Scientist: The target is dihydroneopterin aldolase from Gallionellaceae, and the binder is an antibody Fv.

Target sequence: MPHVQRHEGIKLFAIIGVYEWEREAVRPLVFDVQLASERPLDLDRVEVAGRLSDWLIPCRYRLLEAQAEYLAQCMFRHWACSRVVLGIEKPGALGELARVGIRIARTR

Starting design: VH: QVQLVQSGAEVKKPGASVKVSCKAFGYTFTEYIIHWVRQAPGQGLEWVGWIKPEKGITNYAQKFQGRVTMTRDTSISTAYMELSRLRSDDTAVYYCARFDSAPTRIDIWGQGTMVTVSS VL: DIQMTQSPSSVSASVGDRVTIACRASESIEFGVNWYQQRPGKAPQLLIYAASKLQSGVPSRFSGSGSGTDFTLTINSLQPEDFATYYCQQANIPFVTFGGGTKLEIK

Structure prediction before any mutation:
């Protein structure tokens, strides 16, 4: 039976987006991470958030989809997980009235 | 033993530049971000920026954009911070510090380098 | 940018006293805060990380608590070596923000 961990609502900062003002400064992103594995990974929230934060350092993606694909591969490379569900949300990306986000699911 | 050892004190005139070195011992230099933090006499800690040595990716505090350059030489496990167009209010102790991302914290500090800017 | 506000800016206390130092973030922070001690003429040293976790080698009289925006450092039964300046810090990559510091002086 697979072991599942969920770490939701992780707020981190990165450069993301197509607009010039988005490219000049970091902005908040909210991450939801679900990891499935055959063996217990025993990861706490601080470790998950810290690794995501470290992997975000080189990220200069314009689209959330590309960023999510990259992060999913980092997770497969770094952790012995078999499935990743990753949600990323850009709070206020289209003003206060709308939210932009993506959710992907990938299997090793 | 894990430690960071910095270059010695500097006295500079306004308009000059200073380059402070920070040599890492006892750990894999490319695995950790190096932060630079300064402290003016009698003042608090002020973040200047960081460098990730593996690829030399940097991020600078907005106050220092255009005046600071952070570099490294991975062959000798050494980080550098260069600050140009010095002013008297740049007088401070400059620290390098190792940042661990999991968990996020600054766990090792260099001894500090006093930079004095005076006419 | 996340601003960190520390209070009080200074405190006078005696050996054996309990002291509490507060740190408030301008918005909720994921990793909690880290706390540093800086003795006169020395580099800062890490005491507490992730709001409440004690760094290796730090005496148990130091403790941290809080979440979201409000955090505290408590020193139980002050010792002579505890008279120093204390800083809180948030460390969301890609930037770091320090509080203004709290100077703990002997009464």
């Amino acid at each position: 039976m697979p072991h599942v961990q969920r770490h939701e609502g992780i707020k981190l900062f990165a450069i993301i987006g197509v607009y010039e003002w988005e490219r000049e400064a970091v902005r908040p992103l909210v991450f939801d991470v679900q990891l499935a594995s055959e063996r217990p990974l025993d990861l706490d929230r601080v470790e998950v958030a810290g690794r995501l934060s470290d992997w975000l350092i080189p990220c200069r993606y314009r689209l959330l989809e590309a960023q999510a694909e990259y992060l999913a591969q980092c997770m497969f490379r770094h952790w012995a997980c078999s499935r990743v569900v990753l949600g990323i949300e850009k709070p206020g990306a289209l003003g206060e009235l709308a939210r932009v986000g993506i959710r992907i699911a990938r299997t090793r | 033993q894990v430690q960071l050892v910095q270059s010695g004190a500097e006295v500079k005139k306004p308009g000059a530049s200073v380059k402070v070195s920070c040599k890492a011992f006892g750990y894999t230099f490319t695995e950790y971000i190096i932060h630079w933090v300064r402290q003016a006499p009698g003042q608090g800690l002020e973040w200047v920026g960081w460098i990730k040595p593996e690829k030399g990716i940097t991020n600078y505090a907005q106050k220092f954009q255009g005046r600071v350059t952070m570099t490294r030489d991975t062959s000798i496990s050494t980080a550098y911070m260069e600050l140009s167009r010095l002013r008297s209010d740049d007088t401070a102790v400059y620290y390098c510090a190792r940042f661990d991302s999991a968990p996020t914290r600054i766990d090792i500090w260099g001894q500090g380098t006093m930079v004095t800017v005076s006419s | 940018d996340i601003q960190m506000t520390q209070s009080p800016s200074s405190v006078s206390a005696s050996v054996g006293d309990r002291v509490t130092i507060a740190c408030r973030a301008s918005e909720s922070i994921e990793f909690g805060v880290n706390w540093y001690q800086q003795r006169p003429g020395k580099a800062p040293q890490l005491l507490i990380y992730a709001a409440s976790k004690l760094q290796s080698g730090v005496p148990s009289r130091f403790s941290g608590s809080g979440s979201g925006t409000d955090f505290t450092l408590t020193i139980n039964s002050l010792q002579p070596e505890d008279f120093a300046t204390y800083y809180c810090q948030q460390a969301n990559i890609p930037f770091v923000t320090f509080g203004g510091g709290t100077k703990l002086e002997i009464k």

What is the site like?

Colleague: It spans a strand carrying Lys11 and Phe13, a helix including Arg45 through Ile57, and nearby loops. Antibody residues are marked HC or LC for heavy or light chain and numbered sequentially along each; unmarked residues are the target's. All structures and effects on binding are computed, not measured.

Scientist: What does HC I33V + LC F95Y do, in CDR-H1 and CDR-L3?

Colleague: It is predicted to weaken binding. HC Ile33 originally touches Ile57, and LC Phe95 meets Phe13 and Val26. The variant cannot be placed reliably, so its contacts are unknown. The start remains the reference, the best design so far, on which each trial builds.

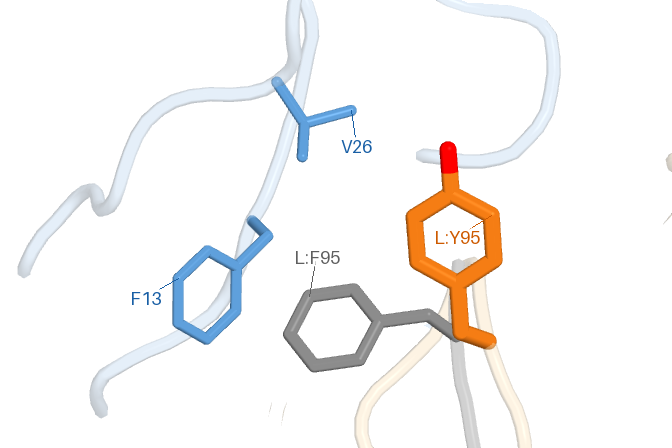
LC F95Y near Phe13 and Val26, with the old side chain gray, the new one orange and target residues blue. Here and below, any dashes link polar atoms that lie close in one sampled model; only those that persist from model to model count as bonds in the text.

Scientist: And LC K53R, in CDR-L2?

Colleague: Predicted affinity increases, making this the reference. Arginine keeps the salt bridge to Asp44 and adds contact with Val46, perhaps because its longer, flat-ended side chain can serve both.

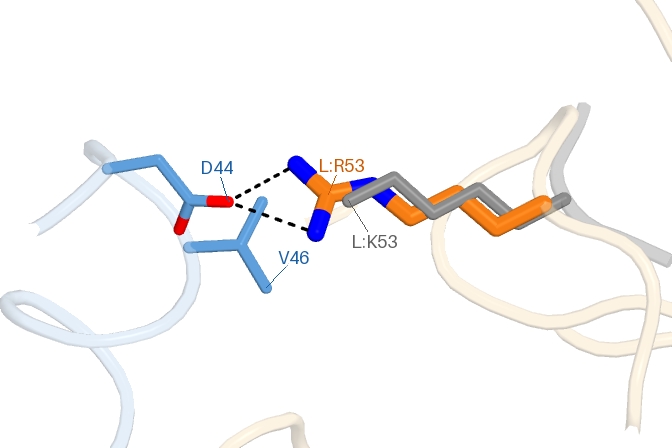
LC K53R beside Asp44 and Val46.

Scientist: What about shortening a CDR-L1 acid with LC E30D?

Colleague: It ranks worse. Aspartate retains the Ile10 contact and Arg45 salt bridge, and even adds a hydrogen bond to the Lys11 backbone, so the contacts don't explain the decline.

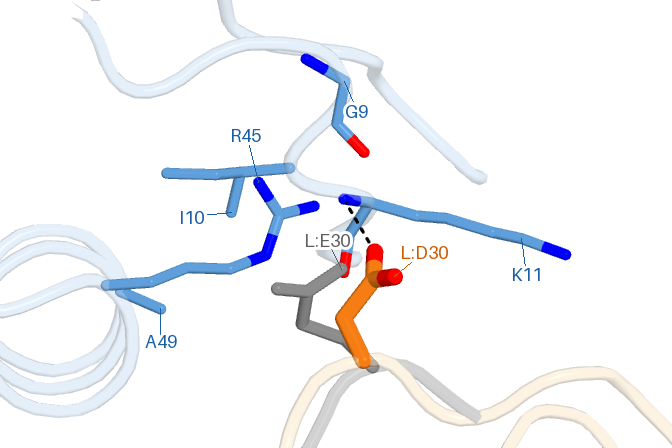
LC E30D with Ile10, Lys11 and Arg45.

Scientist: How does LC I93N fare in CDR-L3?

Colleague: Predicted binding is about level, so the reference stays. A hydrogen bond to Ser53 replaces hydrophobic contact with Ile57, apparently an even trade.

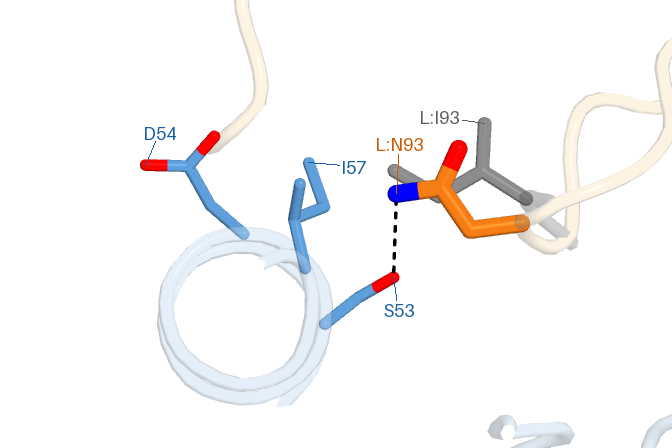
LC I93N near Ser53, Asp54 and Ile57.

Scientist: And HC P103A + LC I93S, across both third CDRs?

Colleague: The pair comes out ahead in the prediction and is kept. HC Ala103 only grazes Val46, where proline rested, and LC Ser93 leaves Ile57 to brush Phe13 and Val26. Elsewhere, some packing on Ile57 and Pro58 goes, but HC Ser101 gains a hydrogen bond to Asp54, and LC Ile2 and LC Glu27 reach Phe13. Smaller side chains may let the antibody resettle, though neither change can be credited alone.

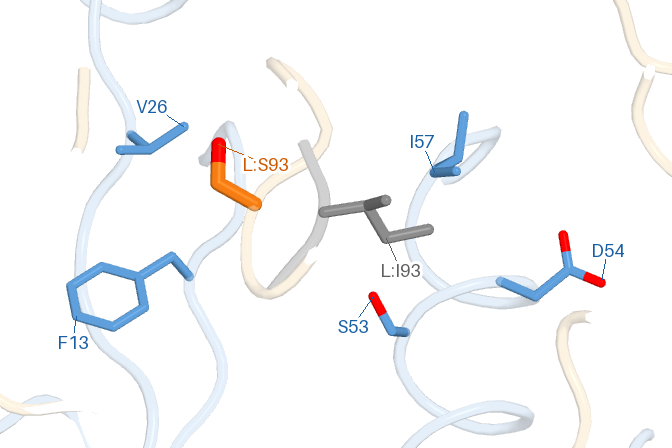
LC I93S among Phe13, Val26 and Ile57.

Scientist: At those same positions, what about HC A103K + LC S93G?

Colleague: Predicted affinity decreases sharply. Both positions still hardly reach the target, while LC Ser28 loses its backbone hydrogen bond to Lys11 and LC Ile29 leaves Phe13. Glycine may loosen its loop, or the added charge may be unwelcome.

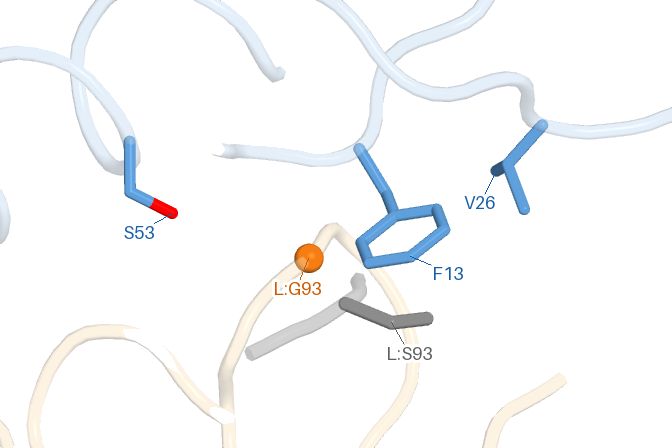
LC S93G near Phe13, Val26 and Ser53.

Scientist: What happens with LC E30R + P94L?

Colleague: It ranks far worse, with no dependable bound structure. Arginine puts a positive charge where glutamate paired with Arg45, which suggests repulsion. However, replacing LC Pro94, which rests against Ile15 and Val26, could also matter.

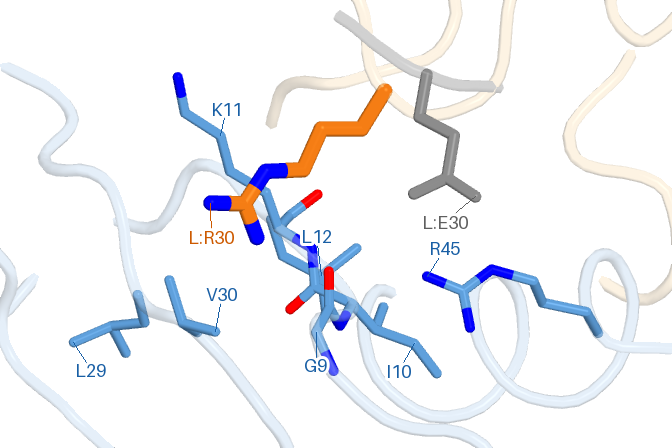
LC E30R overlaid on the earlier design's pose, near Ile10, Lys11 and Arg45.

Scientist: And HC S101R + LC A50Y, in CDR-H3 and CDR-L2?

Colleague: This trial falls far behind in the prediction. Arginine swaps serine's hydrogen bond to Asp54 for a salt bridge, but approaches the like-charged Arg51. LC Tyr50 touches Val46 as alanine did. Repulsion or added bulk could be responsible.

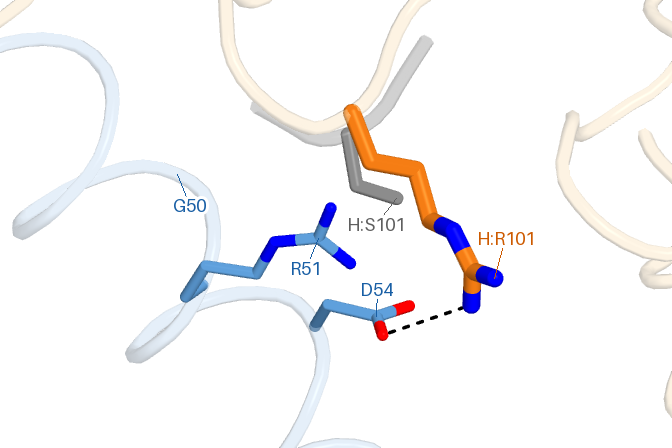
HC S101R beside Gly50, Arg51 and Asp54.

Scientist: What of HC W50F + T104L, in CDR-H2 and CDR-H3?

Colleague: Together they are predicted to strengthen binding, and become the reference. Phenylalanine preserves tryptophan's contact with Ile57. Leucine settles against Gly50, which threonine only skimmed, and LC Phe31 shifts from Leu12 toward Arg45 and Val46. Glycine leaves room on a helix surface that leucine plausibly fills, but the trial doesn't separate the changes.

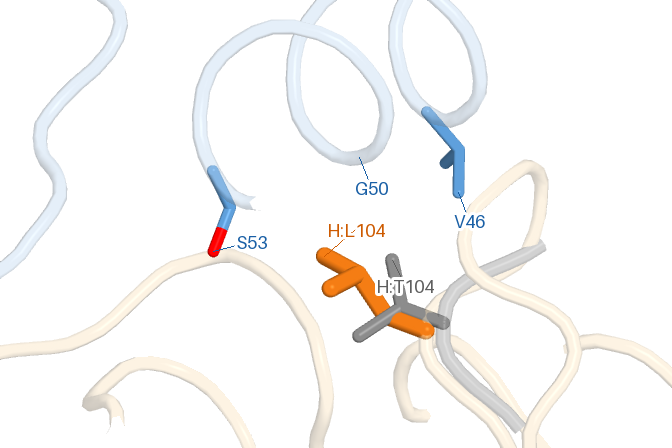
HC T104L with Val46, Gly50 and Ser53.

Scientist: How about LC E27W + S93V?

Colleague: Predicted binding is much weaker. Glutamate lay against Phe13, whereas tryptophan finds no lasting contact, and valine, like serine, scarcely meets the target. The backbone hydrogen bonds from LC Ser28 to Lys11 and LC Asn92 to Phe13 disappear, suggesting a poorer fit along the strand.

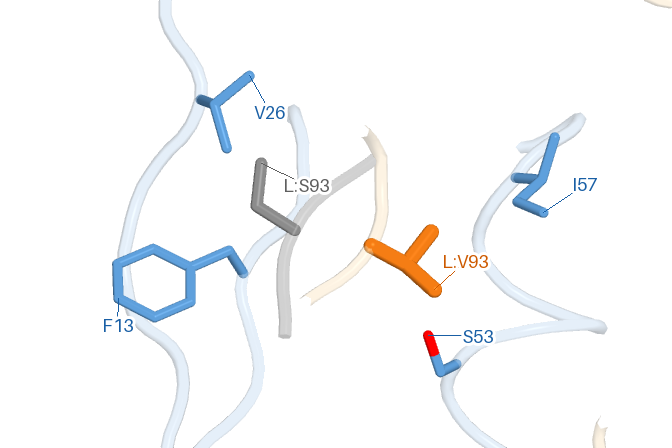
LC S93V near Phe13, Val26 and Ser53.

Scientist: And HC I33L + L104V?

Colleague: That ranks worse. HC Leu33 meets Ile57 more fully than isoleucine, but the shorter HC Val104 barely reaches Gly50. Backbone hydrogen bonds to Glu47 and Lys11 also go. These losses may outweigh the gains, which include a salt bridge to Lys11.

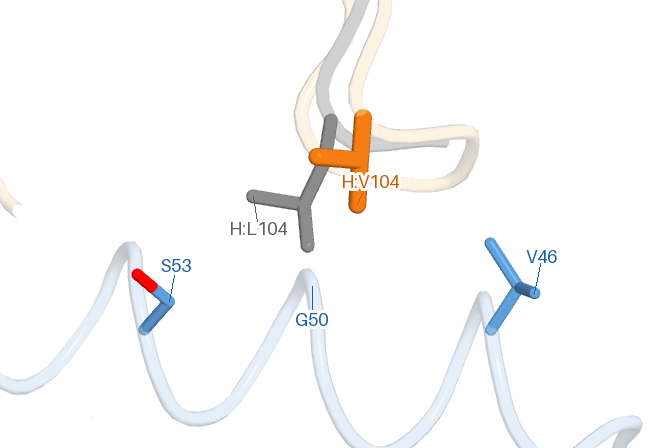
HC L104V beside Val46, Gly50 and Ser53.

Scientist: What does HC K52Y do in CDR-H2?

Colleague: Predicted affinity is essentially unchanged, and lysine stays. Lysine touches Ile57 and offers Asp54 both a salt bridge and a hydrogen bond to its backbone. Tyrosine instead lies across Asp54, Ile57 and Pro58, so broader packing seems to compensate.

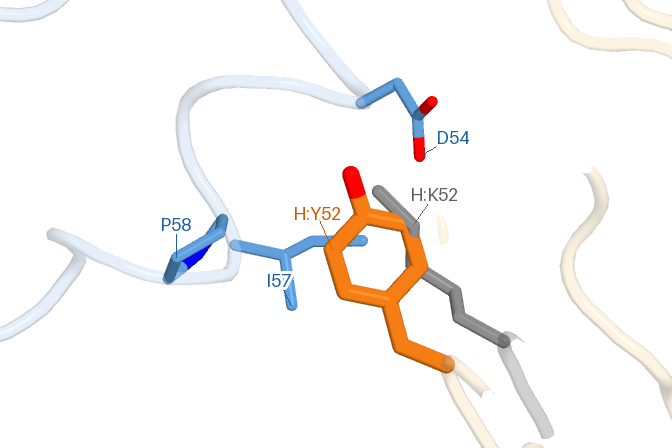
HC K52Y with Asp54, Ile57 and Pro58.

Scientist: And HC S101L + A102Q?

Colleague: It ranks far worse, and its placement is uncertain. In the reference, HC Ser101 hydrogen-bonds to Asp54 and HC Ala102 pairs backbone to backbone with Glu47. Larger side chains may not fit so close to the helix.

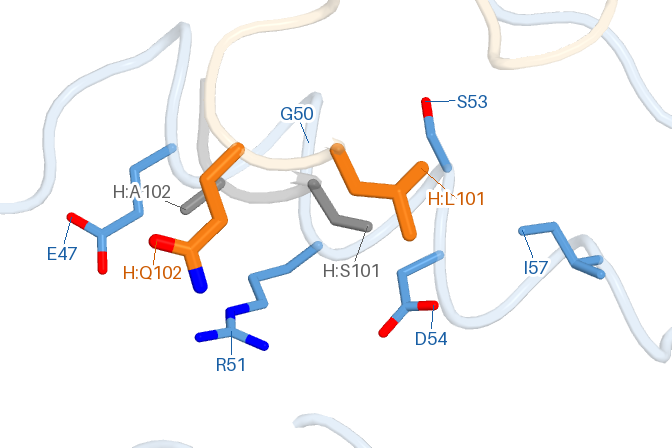
HC S101L + A102Q near Glu47, Gly50, Arg51 and Asp54.

Scientist: What about HC K52G + S101N?

Colleague: A large drop in affinity is predicted, again without a trustworthy structure. Both original side chains engage Asp54. Glycine offers neither lysine's charge nor tyrosine's packing, and asparagine may fit poorly, but their shares are unknown.

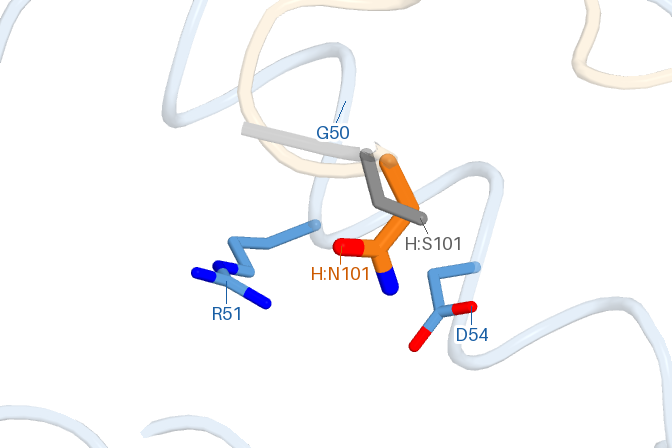
HC S101N overlaid on the earlier design's pose, beside Gly50, Arg51 and Asp54.

Scientist: How does LC S52D + P94Y compare?

Colleague: It comes out behind in the prediction. LC position 52, in CDR-L2, makes no stable contact either way. Tyrosine keeps proline's Ile15 contact, trades Val26 for Phe13, Ala14 and Ile57, and hydrogen-bonds to the Leu56 backbone. Yet backbone hydrogen bonds to Glu47 and Lys11 vanish, so accommodating the ring may displace other loops.

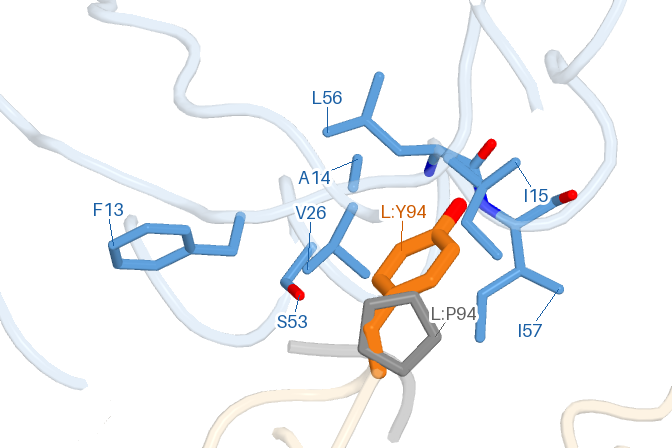
LC P94Y among Phe13, Ala14, Ile15, Leu56 and Ile57.

Scientist: And HC S101T?

Colleague: It ranks about the same and isn't adopted. Threonine still touches Asp54 but loses the hydrogen bond, perhaps offset by new packing against Gly50.

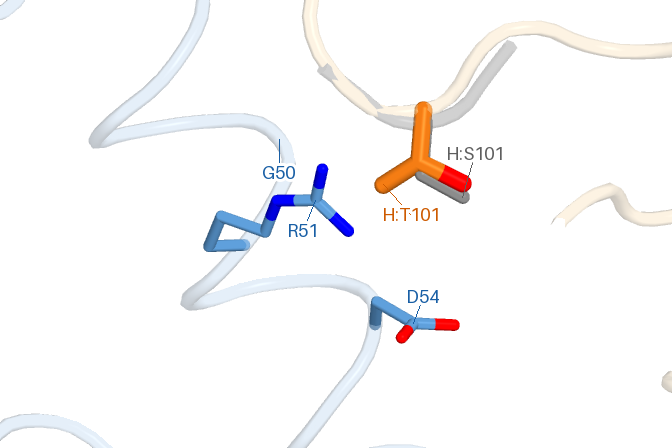
HC S101T near Gly50, Arg51 and Asp54.

Scientist: Which design is best overall?

Colleague: The one carrying HC W50F + P103A + T104L and LC K53R + I93S. It ranks far better than the start, with a confidently predicted interface.

Final design: VH: QVQLVQSGAEVKKPGASVKVSCKAFGYTFTEYIIHWVRQAPGQGLEWVGFIKPEKGITNYAQKFQGRVTMTRDTSISTAYMELSRLRSDDTAVYYCARFDSAALRIDIWGQGTMVTVSS VL: DIQMTQSPSSVSASVGDRVTIACRASESIEFGVNWYQQRPGKAPQLLIYAASRLQSGVPSRFSGSGSGTDFTLTINSLQPEDFATYYCQQANSPFVTFGGGTKLEIK

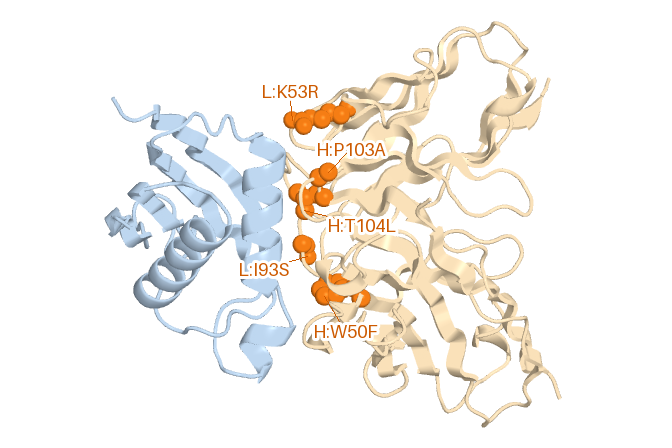
The final complex, with the target pale blue, the binder pale orange and side chains that differ from the start as orange spheres.

Scientist: So what does this target want from a binder?

Colleague: Along the helix, the predictions favor a compact CDR-H3: serine or threonine at HC 101 beside Asp54, alanines at HC 102 and 103, then leucine at HC 104 over Gly50. Ile57 is covered by an aromatic at HC 50 and lysine or tyrosine at HC 52. They also favor complementary charges, with LC Arg53 at Asp44 and LC Glu30 at Arg45.

LC Phe31 bridges strand and helix, while LC Pro94 and LC Phe95 cover hydrophobic Ile15 and Val26, next to a small LC Ser93. Many of these preferences rest on paired changes, so they are tentative.

The predictions argue against positive charges near Arg45 or Arg51, bulk at HC 101 and 102, and changes that cost several of the backbone hydrogen bonds to Lys11, Phe13 and Glu47, even when they add contacts elsewhere.